Engineer: The target is a recombinase family protein from Bacillota, possibly a single domain, and the site is a mostly helical surface.

Target: FGYRMELGESVLHPAEAETVRWIYDSYLAGASYNALVDKHQERGIPYDGDKPWNKNMAARILADRRYSGEGGFPSIISEAQFQMVQARRQERTTPC

Starting minibinder: SSERAAFRLVYRALGMSEEEARAEAREYGLSEEQFREAMSIMSRILRAQGIEDGDLSREERARYYRIFKLALRVAAAQ

Predicted structure:
């Protein structure tokens, strides 16, 4: 999600990349996973055909290092944004 | 410029002047580029919440100030 294949390379999918940015921005502002799912439905940007978003998809997006440029993927968010998100995720679910 | 407008939103939301925000960034040892990135991140967070004028309650301002400090701290660790 967030990328598409073009000529054997991963490139940004413009609408999906904007959704990723919005998810990161909203989570940093204090949104819960449920709130992200609900507000994404209101935005109307599809994830996978008609499939509704769920908390697992939000959690995967918030943990995905590709979005900060790992593995040669085009960056969608900065390393600082990624680390801020991880710090807030730890605050919510500290023990393992 | 659109960057200048974005930064003004952050200053207003935090109740800080540009000089005050830069002074806090200098305490963390941020470069100019790191400061601008932290400010860009803050403006995006505010706009994602529909905050366009920066007129916040005391409680909201305190919340976004904590997020601002996190952004400075994370940028300094990079």
């Amino acid at each position: 999600f967030g990328y598409r294949m073009e000529l054997g390379e991963s490139v940004l999918h413009p609408a999906e990349a904007e959704t990723v940015r919005w998810i990161y921005d909203s989570y940093l502002a204090g949104a819960s996973y449920n709130a992200l799912v609900d507000k994404h439905q209101e935005r109307g940007i599809p994830y996978d055909g008609d499939k509704p978003w769920n908390k697992n998809m939000a959690a995967r997006i918030l943990a995905d290092r590709r979005y900060s440029g790992e593995g040669g993927f085009p960056s969608i968010i900065s390393e600082a944004q990624f680390q801020m998100v991880q710090a807030r995720r730890q605050e919510r679910t500290t023990p393992c | 410029s659109s960057e200048r407008a974005a930064f003004r939103l952050v200053y207003r939301a935090l109740g800080m002047s540009e000089e005050e925000a830069r002074a806090e960034a200098r305490e963390y040892g941020l470069s100019e580029e790191q400061f601008r990135e932290a400010m860009s991140i803050m403006s995006r967070i505010l706009r994602a919440q529909g905050i366009e004028d920066g007129d916040l309650s005391r409680e909201e301002r305190a919340r976004y100030y904590r997020i601002f400090k996190l952004a400075l701290r994370v940028a300094a660790a990079q």

Analyst: Its helices 3 and 4 face that site. Every structure and outcome here is computed, not measured.

Engineer: Suppose binder helix 4 takes L to I at position 70, A to H at 71 and V to A at 74. All three touch target M84, and V74 also meets A80. What happens?

Analyst: Predicted binding weakens greatly, with no reliable placement. Disturbed nonpolar cover over M84 is a plausible cause.

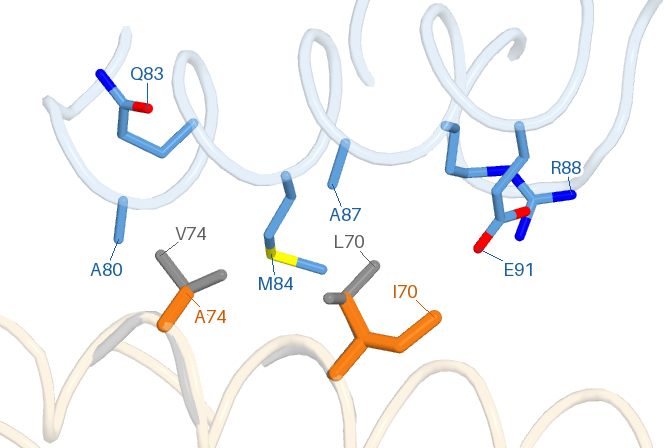
Substitutions at 70 and 74 on the earlier pose near target A80 and M84, with old side chains gray, new ones orange and target residues blue. Only one of the repeated predictions is pictured each time, with dashes for its possible hydrogen bonds; the discussion ignores those that don't recur across predictions.

Engineer: How do E to G at 37, A to S at 71 and Q to R at 78 compare? E37 hydrogen-bonds to target S78, A71 touches M84, and the binder's Q78 grazes E79 and Q83.

Analyst: They bind less avidly in the prediction. R78 forms a salt bridge with target E79 and S71 still meets M84, but the S78 bond goes and binder R44 no longer rests against target D25. Those losses may outweigh the bridge.

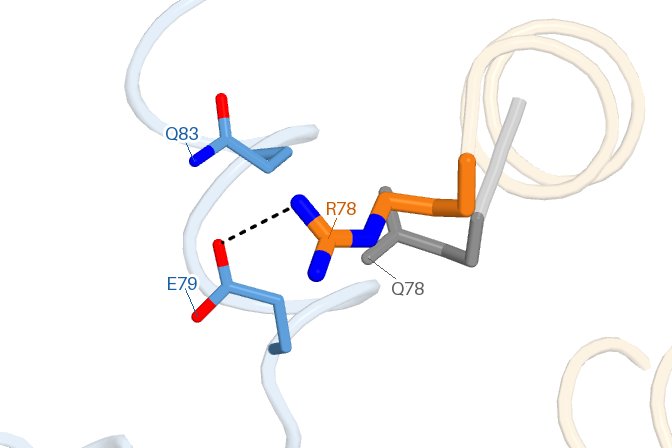
Q to R at 78, with target E79 and Q83.

Engineer: Would Y to F at 64, which brushes target A29 from helix 4, give a firmer hold?

Analyst: No, the predicted hold is about the same. F64 makes no lasting contact, so the hydroxyl seems dispensable.

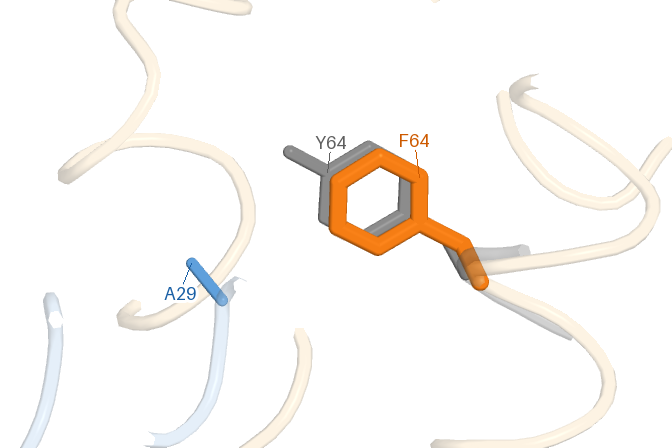
Y to F at 64, with target A29.

Engineer: Would I to L at 67 be preferred? This helix 4 residue lightly touches target L28, A29 and M84.

Analyst: Neither is predicted to bind better. Leucine settles against L28 and M84, but the extra nonpolar contact brings no evident benefit.

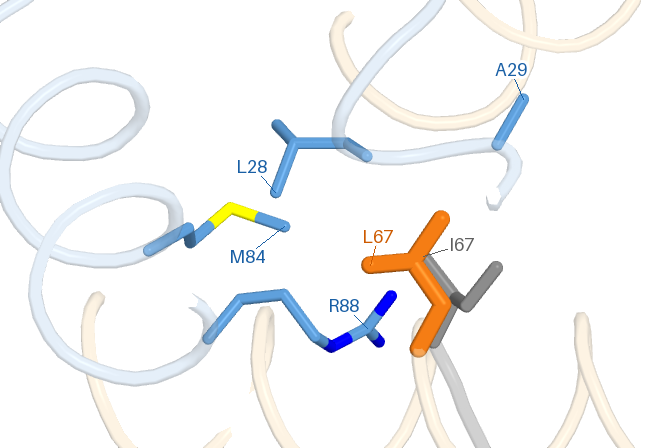
I to L at 67, with target L28, A29 and M84.

Engineer: How does I to Y at that position look?

Analyst: Very poor, with much weaker predicted binding and no trustworthy pose. The ring is probably too bulky here.

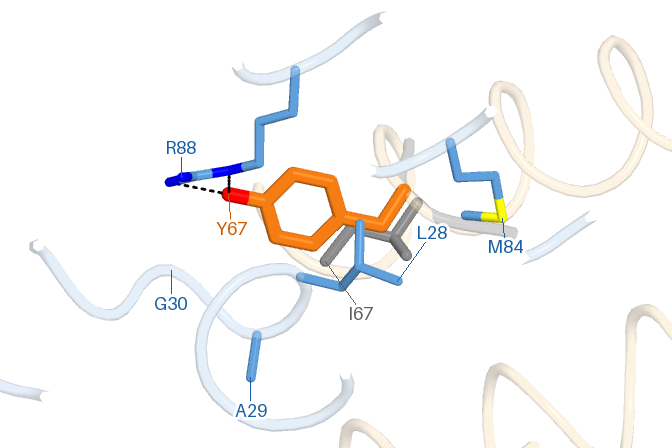
I to Y at 67, with target L28, M84 and R88.

Engineer: Suppose we combine R to L at 63, A to F at 71 and Q to M at 78. R63 hydrogen-bonds to target A29's backbone, A71 meets M84, and Q78 skims E79 and Q83.

Analyst: Binding would likely weaken sharply, and the docking becomes uncertain. Leucine's side chain cannot make that bond, though the other substitutions may share the blame.

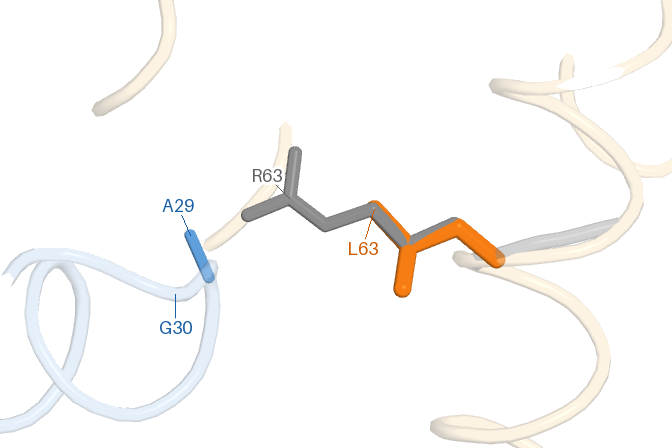
R to L at 63 on the earlier pose, with target A29 and G30.

Engineer: And I to V at 45, A to L at 48 and Q to M at 49, in helix 3? I45 touches target L28 and A29, A48 meets D25, and Q49 meets A29.

Analyst: That mutant is predicted to bind far less avidly, without a dependable pose. Leucine may crowd the target helix, but nothing isolates it.

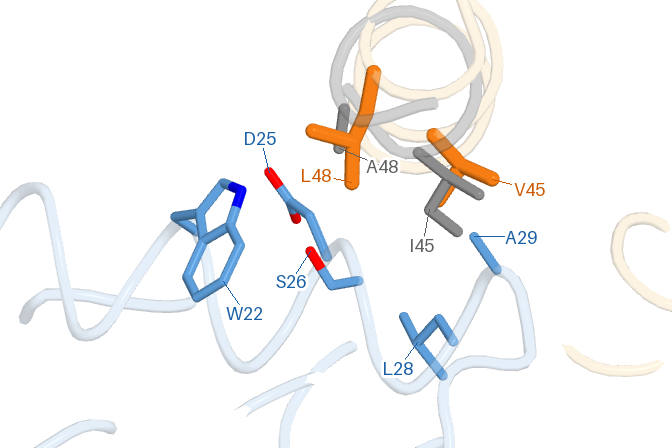
Substitutions at 45 and 48, with target W22, D25, L28 and A29.

Engineer: Would M to I at 39, I to A at 45 and I to T at 67 hold more firmly? M39 has no stable contact, I45 rests on target L28 and A29, and I67 grazes both and M84.

Analyst: Yes, in the prediction, and this becomes the working design. I39 stays off the interface, A45 keeps target A29, and T67 hydrogen-bonds to target R88 and the L28 backbone. Binder R73 gains a salt bridge with target E91. Smaller side chains may let the helices seat better, though the credit cannot be divided.

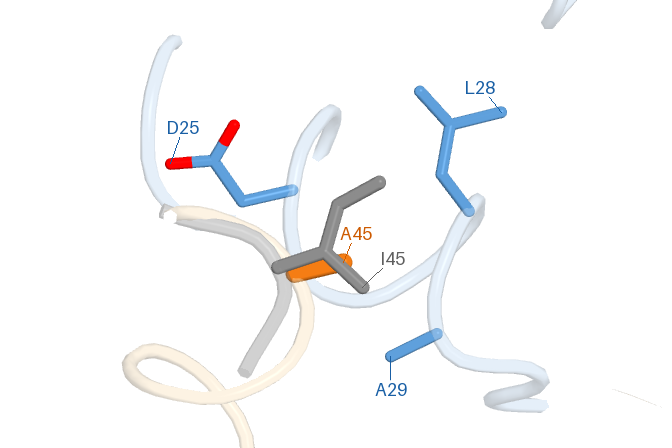
I to A at 45, with target D25, L28 and A29.

Engineer: Would A to I at 45, Q to M at 49 and L to R at 70 be preferred? A45 and Q49 touch target A29, while L70 lies against M84 and R88.

Analyst: No, the working design is predicted to bind far better, and the mutant finds no convincing pose. Arginine beside target R88 may be repelled, and restoring bulk at 45 could contribute.

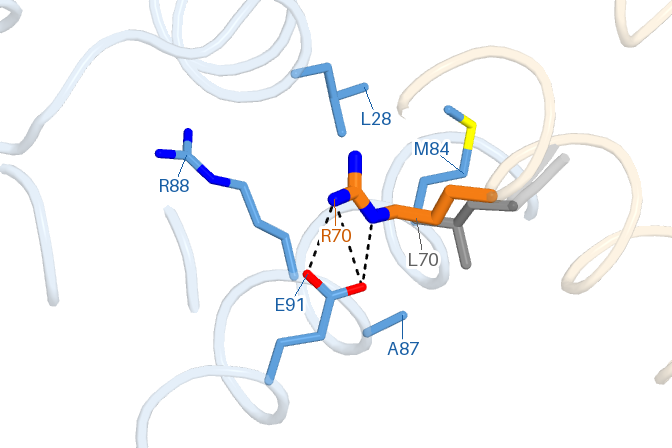
L to R at 70, with target M84, R88 and E91.

Engineer: How does A to M at 71, over target M84, look?

Analyst: Unremarkable, with predicted binding about level. Methionine also reaches target L28, but binder T67 loses its backbone bond and V74 leaves target A80. Gains and losses may cancel.

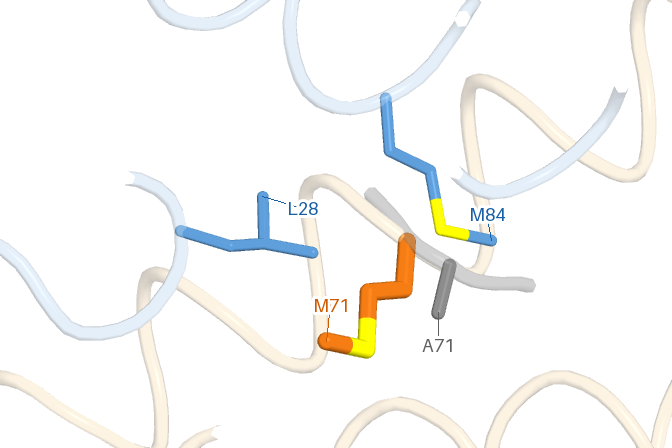
A to M at 71, with target L28 and M84.

Engineer: Suppose we introduce A to V at 48, which touches target D25.

Analyst: Binding would likely improve, and this is carried forward. Valine contacts target W22 and S26 as well as D25. It probably fills spare room, outweighing the loss of binder T67's backbone bond.

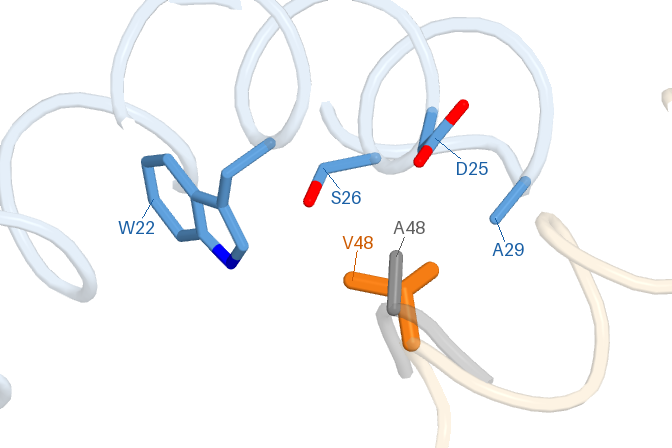
A to V at 48, with target W22, D25 and S26.

Engineer: How do R to Y at 44, A to K at 71 and Q to E at 78 compare? R44 forms a salt bridge with target D25 and hydrogen-bonds to Q81, A71 meets M84, and Q78 now touches A80.

Analyst: Predicted binding is far weaker, with no credible placement. Losing the bridge may matter, as may putting a charge against nonpolar M84.

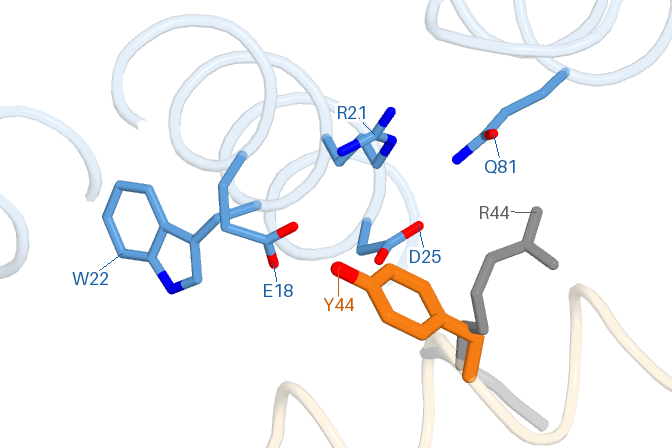
R to Y at 44 on the earlier pose, with target R21, D25 and Q81.

Engineer: Would I to N at 41 hold more firmly? It nestles against target A80, Q81 and M84 from helix 3.

Analyst: No, much less firmly in the prediction, with the pose in doubt. This lone substitution suggests that the largely nonpolar patch needs a hydrophobic partner.

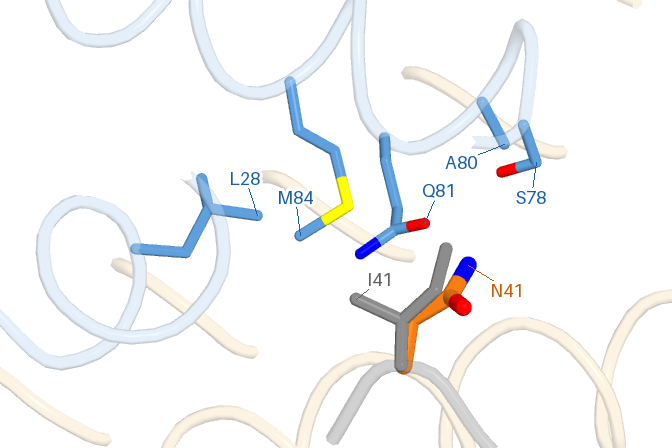
I to N at 41, with target A80, Q81 and M84.

Engineer: Would A to R at 23 and Y to A at 28, in binder helix 2, plus F to W at 68 be preferred? None consistently touches the target.

Analyst: Yes, the mutant is predicted to bind better and becomes the working design. The new residues also stay off the interface, yet binder R63 and T67 regain bonds to the backbone of target A29 and L28, and Y64 meets A29. The effect seems indirect, and the contacts don't reveal its source.

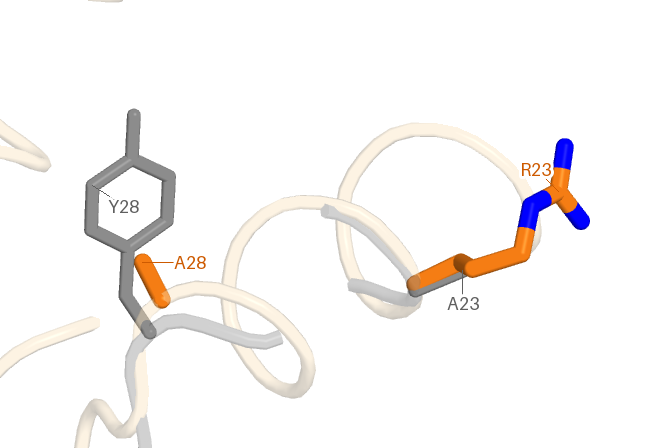
Substitutions at binder positions 23 and 28, with no target residue near enough to draw.

Engineer: How do A to N at 6, Y to S at 11 and Y to F at 64 look? The first two lie off the interface in helix 1, and Y64 touches target A29.

Analyst: Predicted binding is essentially unchanged. F64 keeps that contact, though binder R63's backbone bond goes. Again the hydroxyl appears unnecessary.

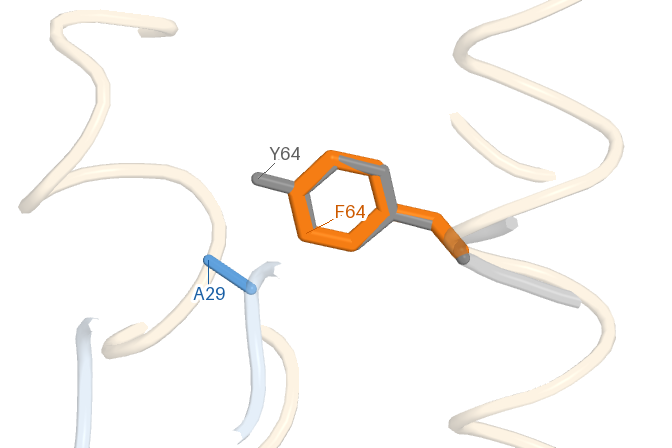
Y to F at 64, beside target A29.

Engineer: Suppose we make I to F at 41, V to L at 48 and R to N at 63. I41 touches target A80, Q81 and M84, V48 meets W22 and D25, and R63 bonds to A29's backbone.

Analyst: Binding would probably weaken greatly, and no pose is reliable. Larger residues may overfill helix 3's contacts, while asparagine may fall short of A29.

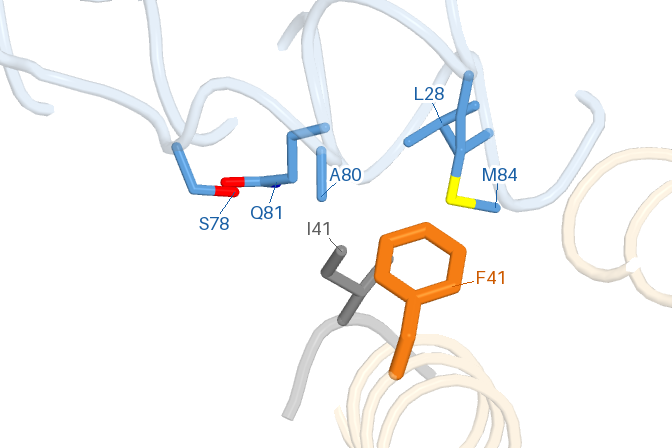
I to F at 41, with target A80, Q81 and M84.

Engineer: How do E to A at 37, R to N at 44 and V to A at 74 compare? E37 bonds to target S78, R44 pairs with D25, and V74 covers A80, Q83 and M84.

Analyst: They bind far less avidly in the prediction, with no settled placement. Polar anchoring and nonpolar cover are stripped together, so either could be responsible.

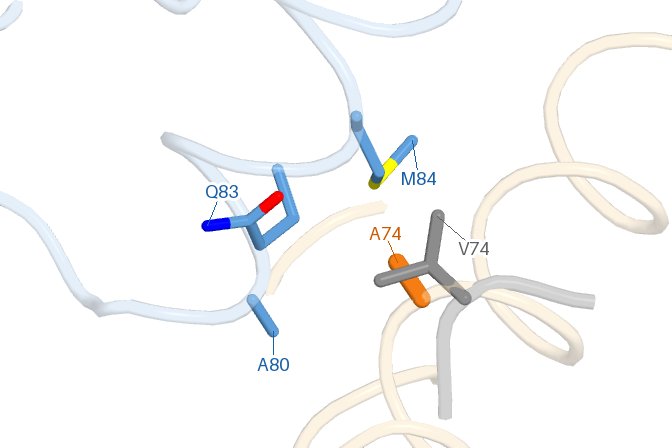
V to A at 74, with target A80, Q83 and M84.

Engineer: Which design is best overall?

Analyst: The one with R23, A28, I39, A45, V48, T67 and W68. Its modelled interface is confident, and its predicted binding is far better than the start's.

Final sequence: SSERAAFRLVYRALGMSEEEARREAREAGLSEEQFREAISIMSRALRVQGIEDGDLSREERARYYRTWKLALRVAAAQ

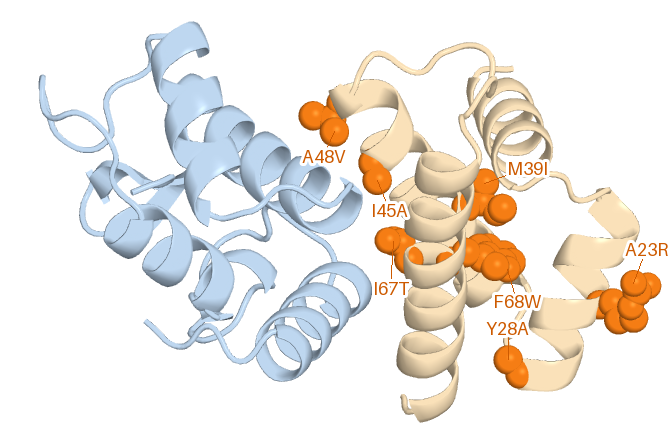
The final complex, with the target pale blue, the binder pale orange and changed side chains as orange spheres.

Engineer: What does this target want from a binder?

Analyst: The predictions favor nonpolar cover around target M84 from binder I41, L70, A71 and V74, with compact A45 and V48 against the helix bearing target W22, D25 and A29. Polar links surround these: binder E37 to target S78, R44 to D25, R73 to E91, R63 to the A29 backbone, and T67 to R88 and the L28 backbone.

The clearest evidence supports valine at 48 and warns against asparagine at 41 or tyrosine at 67. Combined substitutions suggest, less surely, avoiding leucine at 48, positive charge at 70 or 71, shrinking V74, and removing E37, R44 or R63.